# Fitting an antibody to a phage head-tail connector protein

The binder covers a patch of helices on the phage gp6-like head-tail connector protein, along with the neighbouring loops and the C-terminal tail. This surface mixes hydrophobic side chains with polar and charged groups.

Target sequence: MAELIDQAIAYARVEEDKEAVRPIFDAAENYIINAIEQKDKAENEKNPIFCLAVEMLFAHWYDNRGAVGETGTLPFGLQSLIAQLTYSTPSAAQEGTEGI

Starting antibody Fv: VH: EVQLVESGPALVKPTQTLTLTCSFSGFSVSTSGVGISWIRQPPGKALEWLALINLNPSSNYITYSSSLKTRLTISKDTSKSQVVLTMTNMDPVDTATYYCARTVLLLEFLEKVPDLWGRGTLVTVSS VL: QPVLTQPPSASGTPGQRVTISCSGSSSNIGFQTVSWYQQVPGTAPKLLIYGDNKRPSGVPDRFSGSKSATSASLAISGLQSEDEADYYCAANDLNQNFAWVFGGGTKLTVL

Here is the predicted structure of the unmutated complex.
């Protein structure tokens, strides 16, 4: 099975060497991990929803790498993937007024 | 109504261990993306983040300040609606007002933000 | 020492517009959103701006935020005497495992 970074490179159609884009990939992966609050990389990589979320975020940041600070929006659909990854039980209202 | 109340000793001697408790109420902990941060502010100085713990009873996700990680332990007892911070080997430079703050995940940005803060508790470290 | 850089002070007269700058890096302001906190002396910080430019409920629209590259700005239009406070910018930092980092604070004086 290909490593997640190799899948992300293919997804984003990266032209650079893997090591040139590894910092962007690591940032994207850590960003998703922090949001879903699950550190176990091996367990995360078994979940295709996690893999897609990382790939989408990596591709977004790769495509916008020259525009630091100009992109405040996340890829379409990423919020839904994160909700699925973090939600173990839908017994409470899933779209309440949580937060600000 | 959301409330956060910090409690602990007002005076600590150098080398002692500080234990602070955040008692919280008025919001659900069963939802993902809610946690408690500890932030301190030395007198007349800037805010410094210390640690974050998620409040979901089913999991434990903890983040520490990298510079202070070896001195900090954070834990929770969600049945008592409490979060506890322990800081070892206190020094006079650790004199500060210590705040706990509700921290929420904003799905639009996938970022966590301290959105409501307690009143804070002043801890003085002095011989 | 604060990771984000703010001027230590700012001032204005009632009715004027004042801006407070916040300078960071690609690992914080450059990748993540900026929040701003207002701290009236002797009180806890209050969230004033999140998501670069969004206001929580109850914050007047004369407060606004913006960001360009690795810098952010808080603008206060129609300055009022109750705006006299300390202002802090904040962001997560990717290089510090999403630790919150704060600016050094700006003391705003209303003349």
């Amino acid at each position: 099975m290909a490593e997640l970074i190799d899948q992300a490179i293919a997804y984003a159609r990266v032209e650079e060497d893997k090591e040139a884009v590894r910092p962007i990939f690591d940032a994207a992966e850590n960003y998703i991990i922090n949001a879903i609050e699950q550190k176990d990389k091996a367990e995360n990589e078994k979940n295709p929803i996690f893999c897609l979320a990382v790939e989408m975020l990596f591709a977004h940041w790769y495509d916008n790498r020259g525009a630091v600070g100009e992109t405040g929006t996340l890829p379409f659909g990423l919020q839904s993937l994160i909700a699925q990854l973090t939600y173990s039980t839908p017994s409470a209202a899933q779209e309440g007024t949580e937060g600000i | 109504e959301v409330q956060l109340v910090e409690s602990g000793p007002a005076l600590v001697k150098p080398t002692q261990t500080l234990t602070l408790t955040c008692s919280f109420s008025g919001f659900s902990v069963s939802t993902s993306g809610v946690g408690i941060s500890w932030i301190r502010q030395p007198p007349g100085k800037a805010l410094e983040w210390l640690a974050l713990i998620n409040l979901n009873p089913s999991s434990n996700y903890i983040t520490y300040s990298s510079s202070l990680k070896t001195r900090l332990t954070i834990s929770k007892d969600t049945s008592k609606s409490q979060v506890v911070l322990t800081m070892t080997n206190m020094d006079p430079v650790d004199t500060a007002t210590y705040y706990c703050a509700r921290t929420v995940l904003l799905l639009e940005f996938l970022e966590k933000v301290p959105d409501l803060w307690g009143r804070g508790t002043l801890v003085t470290v002095s011989s | 020492q604060p990771v984000l850089t703010q001027p230590p002070s700012a001032s204005g007269t009632p009715g004027q517009r004042v801006t407070i700058s916040c300078s960071g890096s690609s690992s914080n302001i450059g990748f993540q959103t900026v929040s701003w906190y207002q701290q009236v002396p002797g009180t806890a910080p209050k969230l004033l701006i999140y998501g670069d430019n969004k206001r929580p409920s109850g914050v007047p629209d004369r407060f606004s935020g913006s960001k360009s590259a690795t810098s952010a700005s808080l603008a206060i239009s129609g300055l009022q005497s109750e705006d006299e406070a300390d202002y802090y910018c904040a962001a997560n930092d990717l290089n510090q495992n999403f630790a919150w980092v704060f600016g050094g604070g700006t003391k705003l004086t209303v003349l």

Binder residues are marked HC (heavy chain) or LC (light chain), and numbering is sequential along each chain. Each mutant is built on and compared with the parent, the best design so far. All structures and binding outcomes here are computed, and none is measured.

## LC Ser57 to Tyr

What does LC Ser57 to Tyr do to binding? Predicted binding becomes stronger.

The serine, in CDR-L2, has no steady contact, whereas the tyrosine rests against target Gly96. HC Val113 and HC Asp115 also gain contacts at the target's C-terminus, so the broad ring may help settle the tail. This mutant becomes the parent.

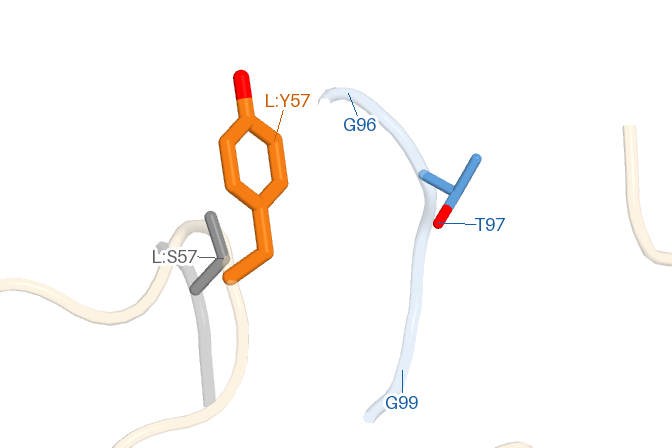
LC Ser57 to Tyr, with the old side chain in gray, the new one in orange, and target Gly96, Thr97 and Gly99 in blue. In every panel, a dashed line is a polar contact in that particular model; the text goes by what most predictions agree on, which may be fewer bonds.

## HC Leu110 to Phe, HC Lys112 to Arg, LC Gln32 to Leu, LC Asp52 to Asn

Do these four substitutions help or harm? They harm predicted binding severely.

In the parent, HC Leu110 of CDR-H3 nestles among target Tyr31, Ala35, Leu74, Leu78 and Ile82, and HC Lys112 forms a salt bridge with target Glu37. LC Gln32 lies against target Tyr31, while LC Asp52 grazes target Thr71. The mutant cannot be placed reliably. Phenylalanine may crowd the hydrophobic patch, but no single substitution can be blamed. The parent stays.

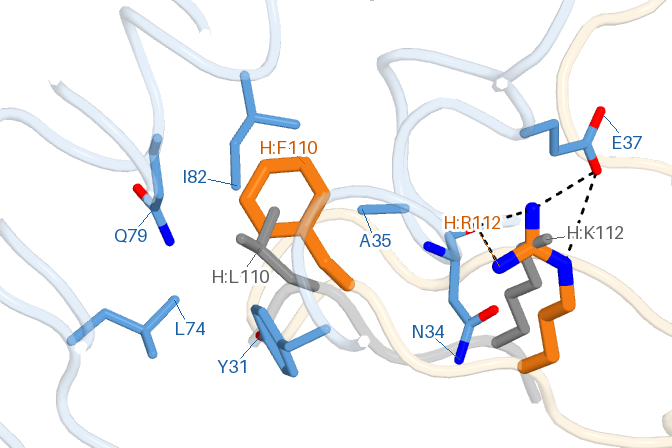
HC Leu110 to Phe and HC Lys112 to Arg, near target Tyr31, Asn34, Glu37, Leu74 and Ile82.

## HC Tyr61 to Thr, HC Leu105 to Val, HC Glu111 to Gln, LC Tyr57 to Arg

Is there any binding penalty from this set? Yes, a large one is predicted.

The parent's HC Tyr61, in CDR-H2, hydrogen-bonds to target Asn34 and covers target Glu37 and Lys39, a span threonine probably cannot match. HC Leu105, HC Glu111 and LC Tyr57 meet target Ala35, Tyr31 and Gly96, respectively. With no dependable model of the new complex, the cause remains open. The set is dropped.

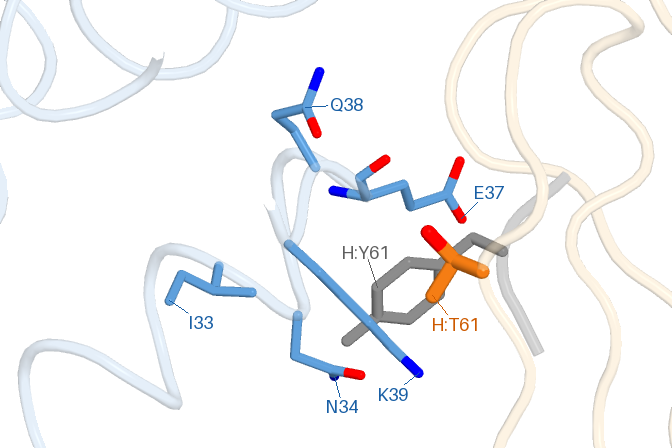
HC Tyr61 to Thr, overlaid on the parent's pose beside target Asn34, Glu37 and Lys39.

## LC Asn92 to Gln

Is LC Asn92 to Gln enhancing, neutral or detrimental? It is neutral for modelled affinity.

The CDR-L3 asparagine has no lasting contact, and the longer amide only brushes target Asn34. Elsewhere, a hydrogen bond to target Gln79 appears and a contact with target Ile100 disappears. The parent is retained.

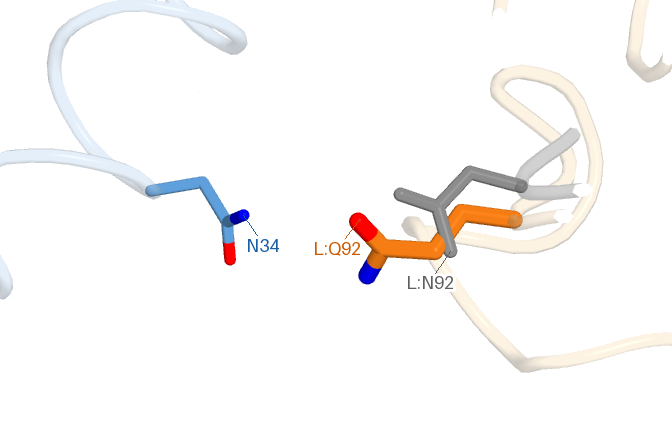
LC Asn92 to Gln, near target Asn34.

## LC Tyr57 to Phe

Is LC Tyr57 to Phe a gain, a loss or a wash? The prediction is a wash.

The ring gives up its contact with target Gly96 and just reaches target Gly99. Neither the hydroxyl nor that exact contact seems essential, so an aromatic ring near the tail may be enough. Tyrosine stays.

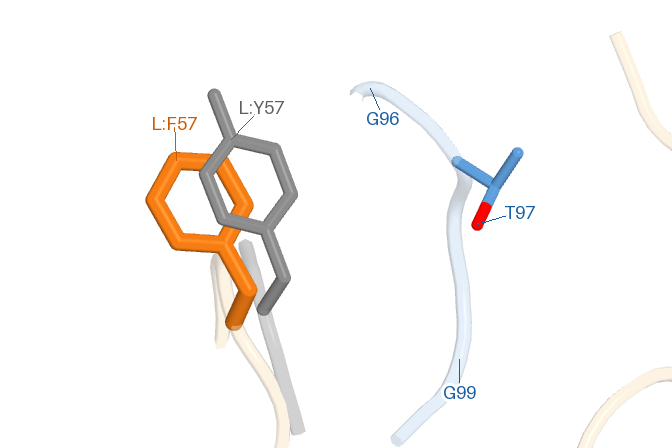
LC Tyr57 to Phe, beside target Gly96, Thr97 and Gly99.

## HC Lys112 to Asn

What follows from HC Lys112 to Asn? Predicted binding becomes much weaker.

The lysine hydrogen-bonds to the backbone of target Asn34, pairs with target Glu37 and lies against both. Asparagine is shorter and uncharged, and the mutant has no convincing binding position. This single change suggests that reach, positive charge or both matter here. Lysine stays.

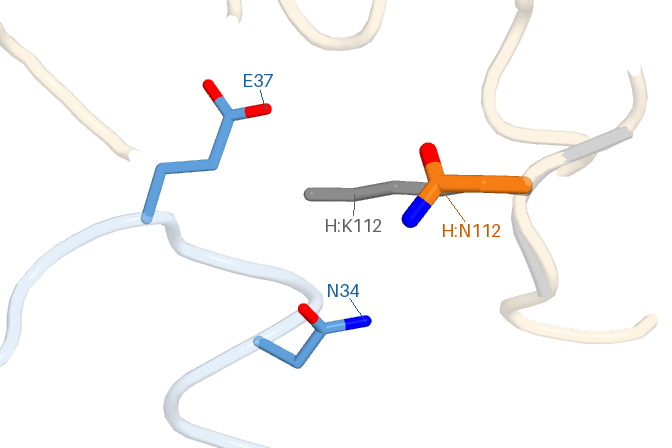
HC Lys112 to Asn, overlaid on the parent's pose with target Asn34 and Glu37.

## HC Thr31 to Asp, HC Tyr61 to Asn, LC Ser26 to Thr, LC Gly30 to Ala

Put plainly, does this combination help or harm? It does great harm to computed binding.

HC Thr31 and LC Ser26 only skim target Thr89 and Val68 in the parent. More seems at stake in the HC Tyr61 ring, spread over target Asn34, Glu37 and Lys39, and in the backbone hydrogen bond between LC Gly30 and target Gly69. The mutant's placement is too uncertain to show new contacts, and it is discarded.

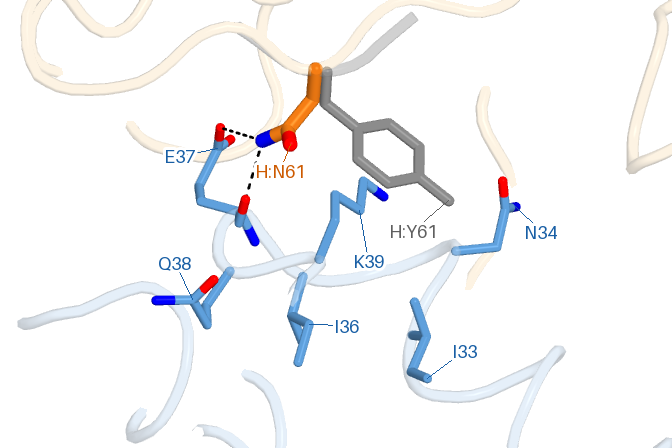
HC Tyr61 to Asn, near target Asn34, Glu37 and Lys39.

## HC Leu116 to Ile

Does HC Leu116 to Ile carry a penalty? None is predicted, and no bonus either.

Both isomers sit against target Glu98 and Gly99, so this CDR-H3 site appears tolerant of different branching. New contacts between HC Val2 and target Glu98 bring no clear benefit. Leucine stays.

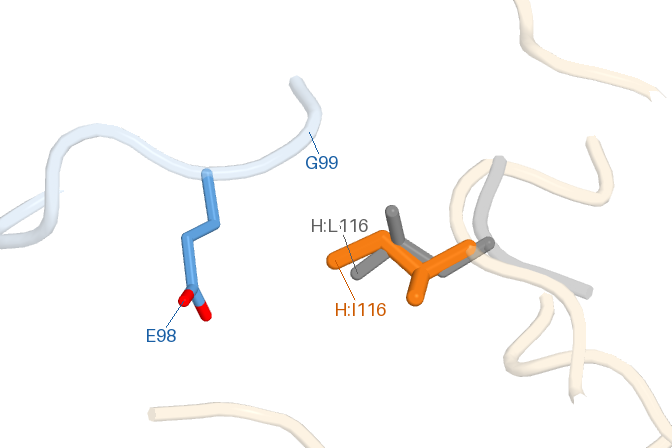
HC Leu116 to Ile, beside target Glu98 and Gly99.

## LC Phe31 to Tyr

Would you class LC Phe31 to Tyr as enhancing, neutral or detrimental? Its predicted effect is neutral.

The CDR-L1 ring keeps its contact with target Val68 and adds one with target Trp61. Either aromatic residue seems to serve, and an extra contact need not improve a design. The parent is unchanged.

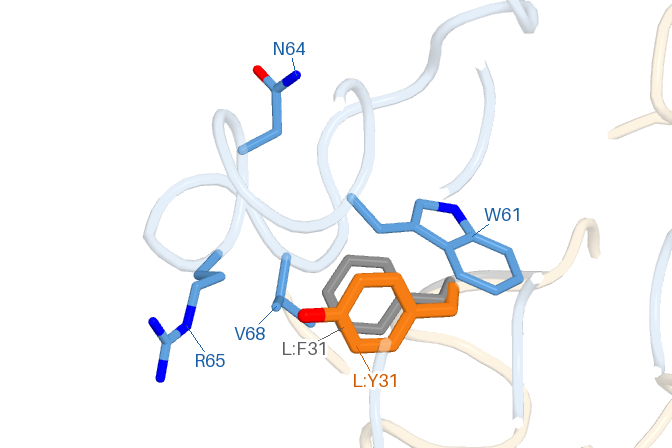
LC Phe31 to Tyr, with target Trp61, Asn64, Arg65 and Val68.

## HC Ser59 to Asn, LC Asp52 to Asn

Is this pair a gain, a loss or a wash? It is a gain in predicted binding.

HC Ser59 in CDR-H2 has no steady partner, but the longer asparagine hydrogen-bonds to the backbone of target Glu37. The LC substitution removes a negative charge and a faint contact with target Thr71. The new bond is a plausible reason, though neither change is tested alone. Both enter the parent.

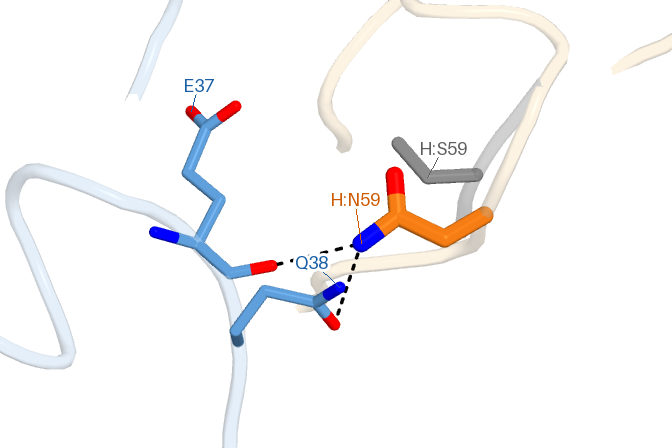
HC Ser59 to Asn, beside target Glu37 and Gln38.

## HC Leu107 to Trp

How does HC Leu107 to Trp affect binding? Predicted binding is essentially unchanged.

The CDR-H3 leucine touches target Ile82 and Pro90. Tryptophan also covers target Ala83 and Ser88, and its backbone bonds to target Gln79. However, HC Leu105 and HC Leu110 lose touch with target Ala35, so gains and losses may cancel. The parent stays.

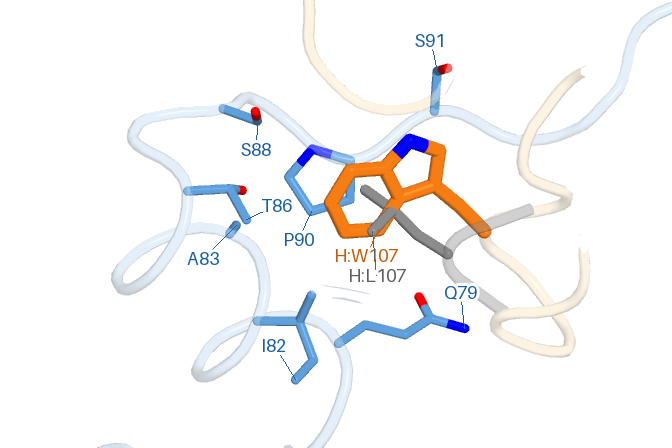
HC Leu107 to Trp, with target Gln79, Ile82, Ala83, Ser88 and Pro90.

## HC Leu105 to Lys, LC Gly30 to Arg

Do these two substitutions help or harm? They harm modelled binding badly.

At HC position 105, hydrophobic contact with target Ala35 gives way to a hydrogen bond to its backbone. LC position 30 trades its backbone bond with target Gly69 for contacts with target Arg65. The binder shifts, and CDR-H3 loses packing against target Ile82 and Ile100, which the new polar bonds probably cannot repay. Neither change is kept.

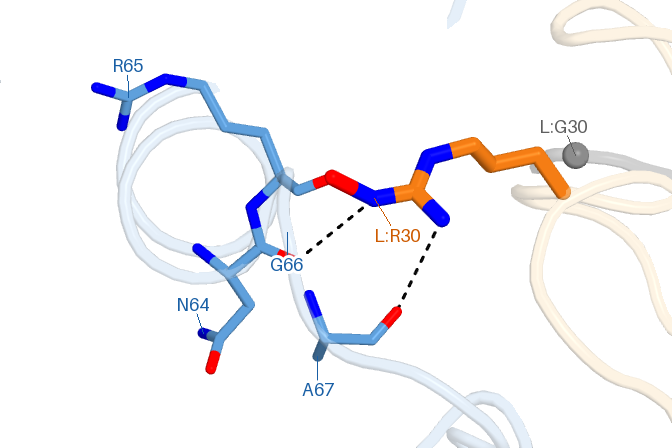
LC Gly30 to Arg near target Asn64, Arg65 and Gly66, with the parent overlaid on the mutant's pose.

## HC Glu111 to Arg

Is there a cost to HC Glu111 to Arg? Yes, predicted binding weakens.

In this parent the CDR-H3 glutamate only grazes target Tyr31, and arginine finds no steady partner. Other contacts fade, including HC Phe109 against target Gly72 and the LC Gln32 hydrogen bond to target Tyr31. Reversing the charge may therefore act indirectly, by unsettling nearby residues. Glutamate stays.

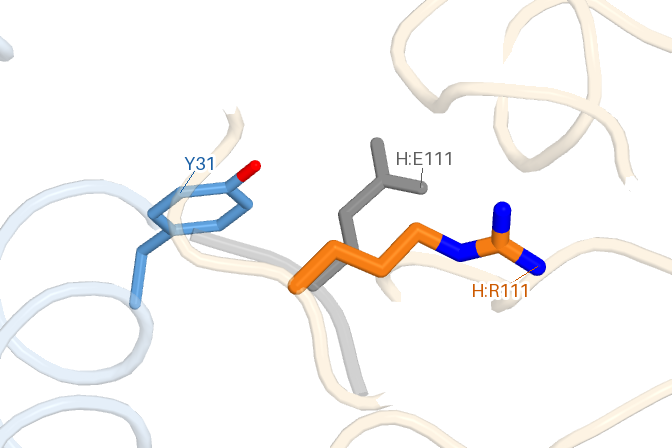
HC Glu111 to Arg, near target Tyr31.

## HC Leu107 to Trp, LC Gln32 to Met, LC Thr33 to Arg, LC Asn92 to Gln

Is this set enhancing, neutral or detrimental? It enhances predicted affinity.

HC Trp107 again spreads beyond the leucine's footprint, now reaching target Ser91. In CDR-L1, LC Met32 still lies against target Tyr31 but gives up glutamine's hydrogen bond. LC Arg33, replacing a threonine with no steady contact, is long enough to bond to that tyrosine and touch target Gly72. LC Gln92 merely brushes target Asn34.

HC Trp107 and LC Gln92 are each neutral alone, which points to the CDR-L1 pair or to a combined effect. All four enter the parent.

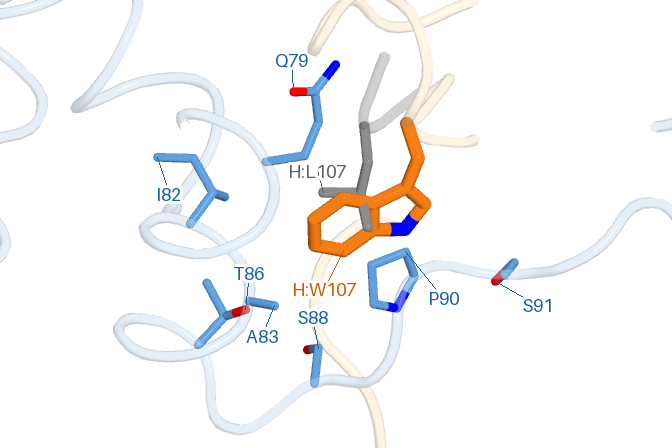
HC Leu107 to Trp, with target Gln79, Ile82, Pro90 and Ser91.

## HC Tyr61 to Arg, HC Asp115 to Val, HC Leu116 to Gly, LC Tyr50 to Ile

Do these substitutions add up to a gain, a loss or a wash? A heavy loss is predicted.

In the parent, HC Asp115, HC Leu116 and the framework residue LC Tyr50 together hold target Glu98 through Ile100, while HC Tyr61 bonds to target Asn34. No trustworthy complex emerges, perhaps because two separate parts of the interface are disturbed at once. The parent stays.

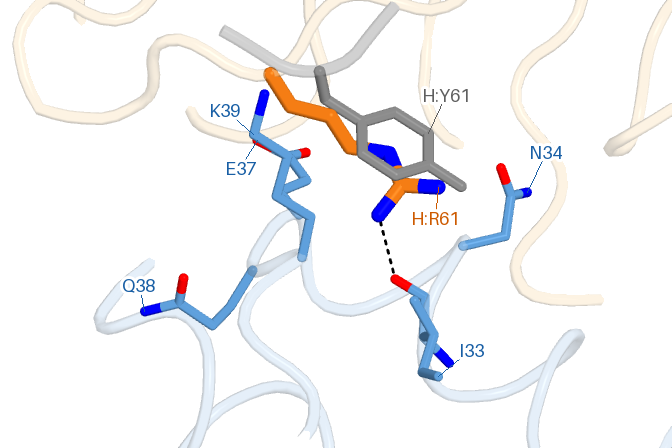
HC Tyr61 to Arg, near target Asn34, Glu37 and Lys39.

## LC Gly30 to Ser

What consequence does LC Gly30 to Ser have? Computed binding stays about the same.

The glycine now only skims target Thr71, whereas serine rests on target Gly69, so a small side chain seems to fit. The LC Arg33 hydrogen bond to target Tyr31 disappears without evident cost. Glycine is retained.

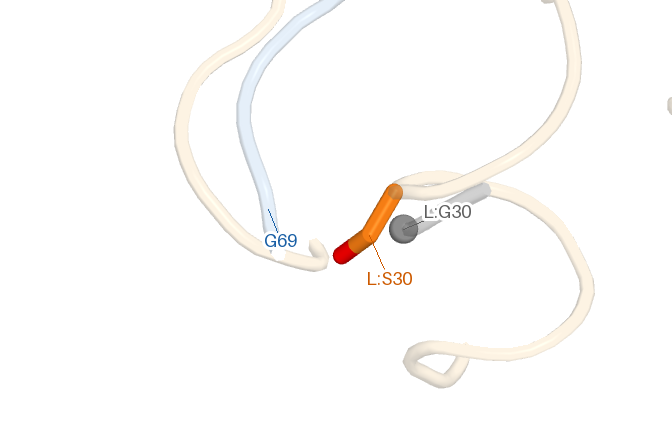
LC Gly30 to Ser, beside target Gly69.

## HC Ser32 to Tyr, HC Gly33 to Pro, HC Tyr61 to Phe, LC Phe98 to Trp

Does this group help or harm? It harms predicted binding.

HC Ser32 and the backbone of HC Gly33, in CDR-H1, both hydrogen-bond to target Glu37. Their replacements make only glancing contacts, and proline has no backbone NH to donate. HC Phe61 keeps its packing but lacks the hydroxyl to bond with target Asn34, while LC Trp98 covers the same residues as before. The binder shifts, and HC Trp107 leaves target Ser88 and Pro90. The lost hydrogen bonds are a likely contributor, and the set is dropped.

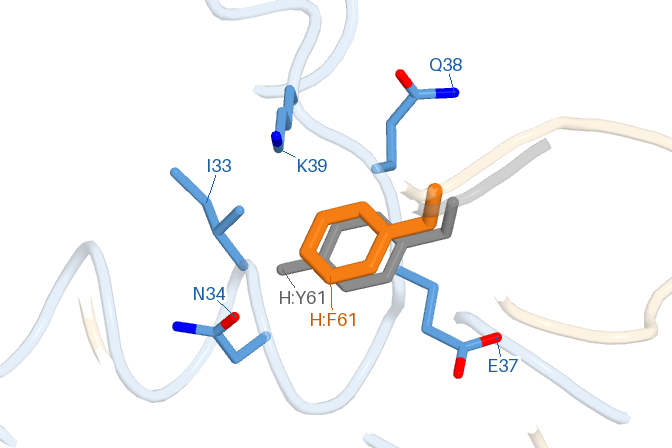
HC Tyr61 to Phe, with target Ile33, Asn34, Glu37 and Lys39.

## HC Ser32 to Arg, HC Asn54 to Lys, HC Leu116 to Arg, LC Phe98 to Tyr

Is there any penalty from these four substitutions? Yes, the predicted penalty is large.

The parent's HC Ser32 and HC Asn54 bond to target Glu37, HC Leu116 lies on the tail, and LC Phe98 covers target Asn30, Tyr31 and Asn34. Positive charges near target Glu37 and Glu98 might look attractive, yet the mutant has no reliable placement. The long side chains may not fit where compact ones do. The parent stays.

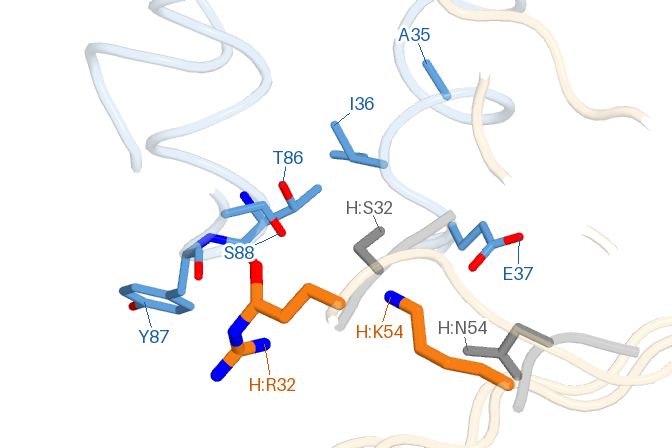
HC Ser32 to Arg and HC Asn54 to Lys, near target Glu37, Thr86 and Tyr87.

## The resulting design

The best design carries HC Ser59 to Asn, HC Leu107 to Trp, LC Gln32 to Met, LC Thr33 to Arg, LC Asp52 to Asn, LC Ser57 to Tyr and LC Asn92 to Gln. Its predicted binding is far better than the starting antibody's, and its interface is modelled with confidence.

Final sequence: VH: EVQLVESGPALVKPTQTLTLTCSFSGFSVSTSGVGISWIRQPPGKALEWLALINLNPSNNYITYSSSLKTRLTISKDTSKSQVVLTMTNMDPVDTATYYCARTVLLWEFLEKVPDLWGRGTLVTVSS VL: QPVLTQPPSASGTPGQRVTISCSGSSSNIGFMRVSWYQQVPGTAPKLLIYGNNKRPYGVPDRFSGSKSATSASLAISGLQSEDEADYYCAAQDLNQNFAWVFGGGTKLTVL

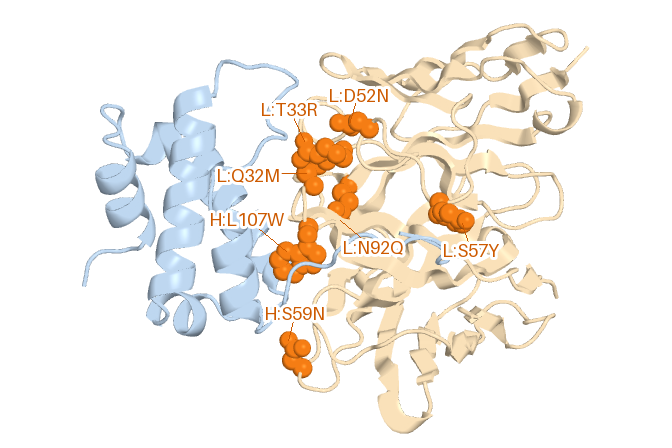
The whole final complex, with the target in pale blue, the binder in pale orange and the side chains that differ from the start as orange spheres.

## What this target wants from a binder

Around target Asn34 and Glu37, the predictions favor a polar network: lysine at HC 112, tyrosine at HC 61, glycine at HC 33 and compact hydrogen-bonding side chains at HC 32, 54 and 59. The evidence is clearest for the lysine, since the others change only in groups.

They also favor hydrophobic residues at HC 107 and 110 around target Ile82, and an aromatic ring at LC 57 beside the tail, which HC Leu106, HC Asp115, HC Leu116 and LC Tyr50 also contact. Near target Tyr31, they favor glutamate at HC 111 and, as part of a combination, methionine and arginine at LC 32 and 33.

Conservative swaps at LC 30, LC 31 and HC 116 make little predicted difference. The changes to avoid are trading HC Lys112 for a short neutral residue, reversing the charge of HC Glu111, and combinations that remove HC Tyr61 or put long positive side chains in place of small or hydrophobic residues already engaged with the target.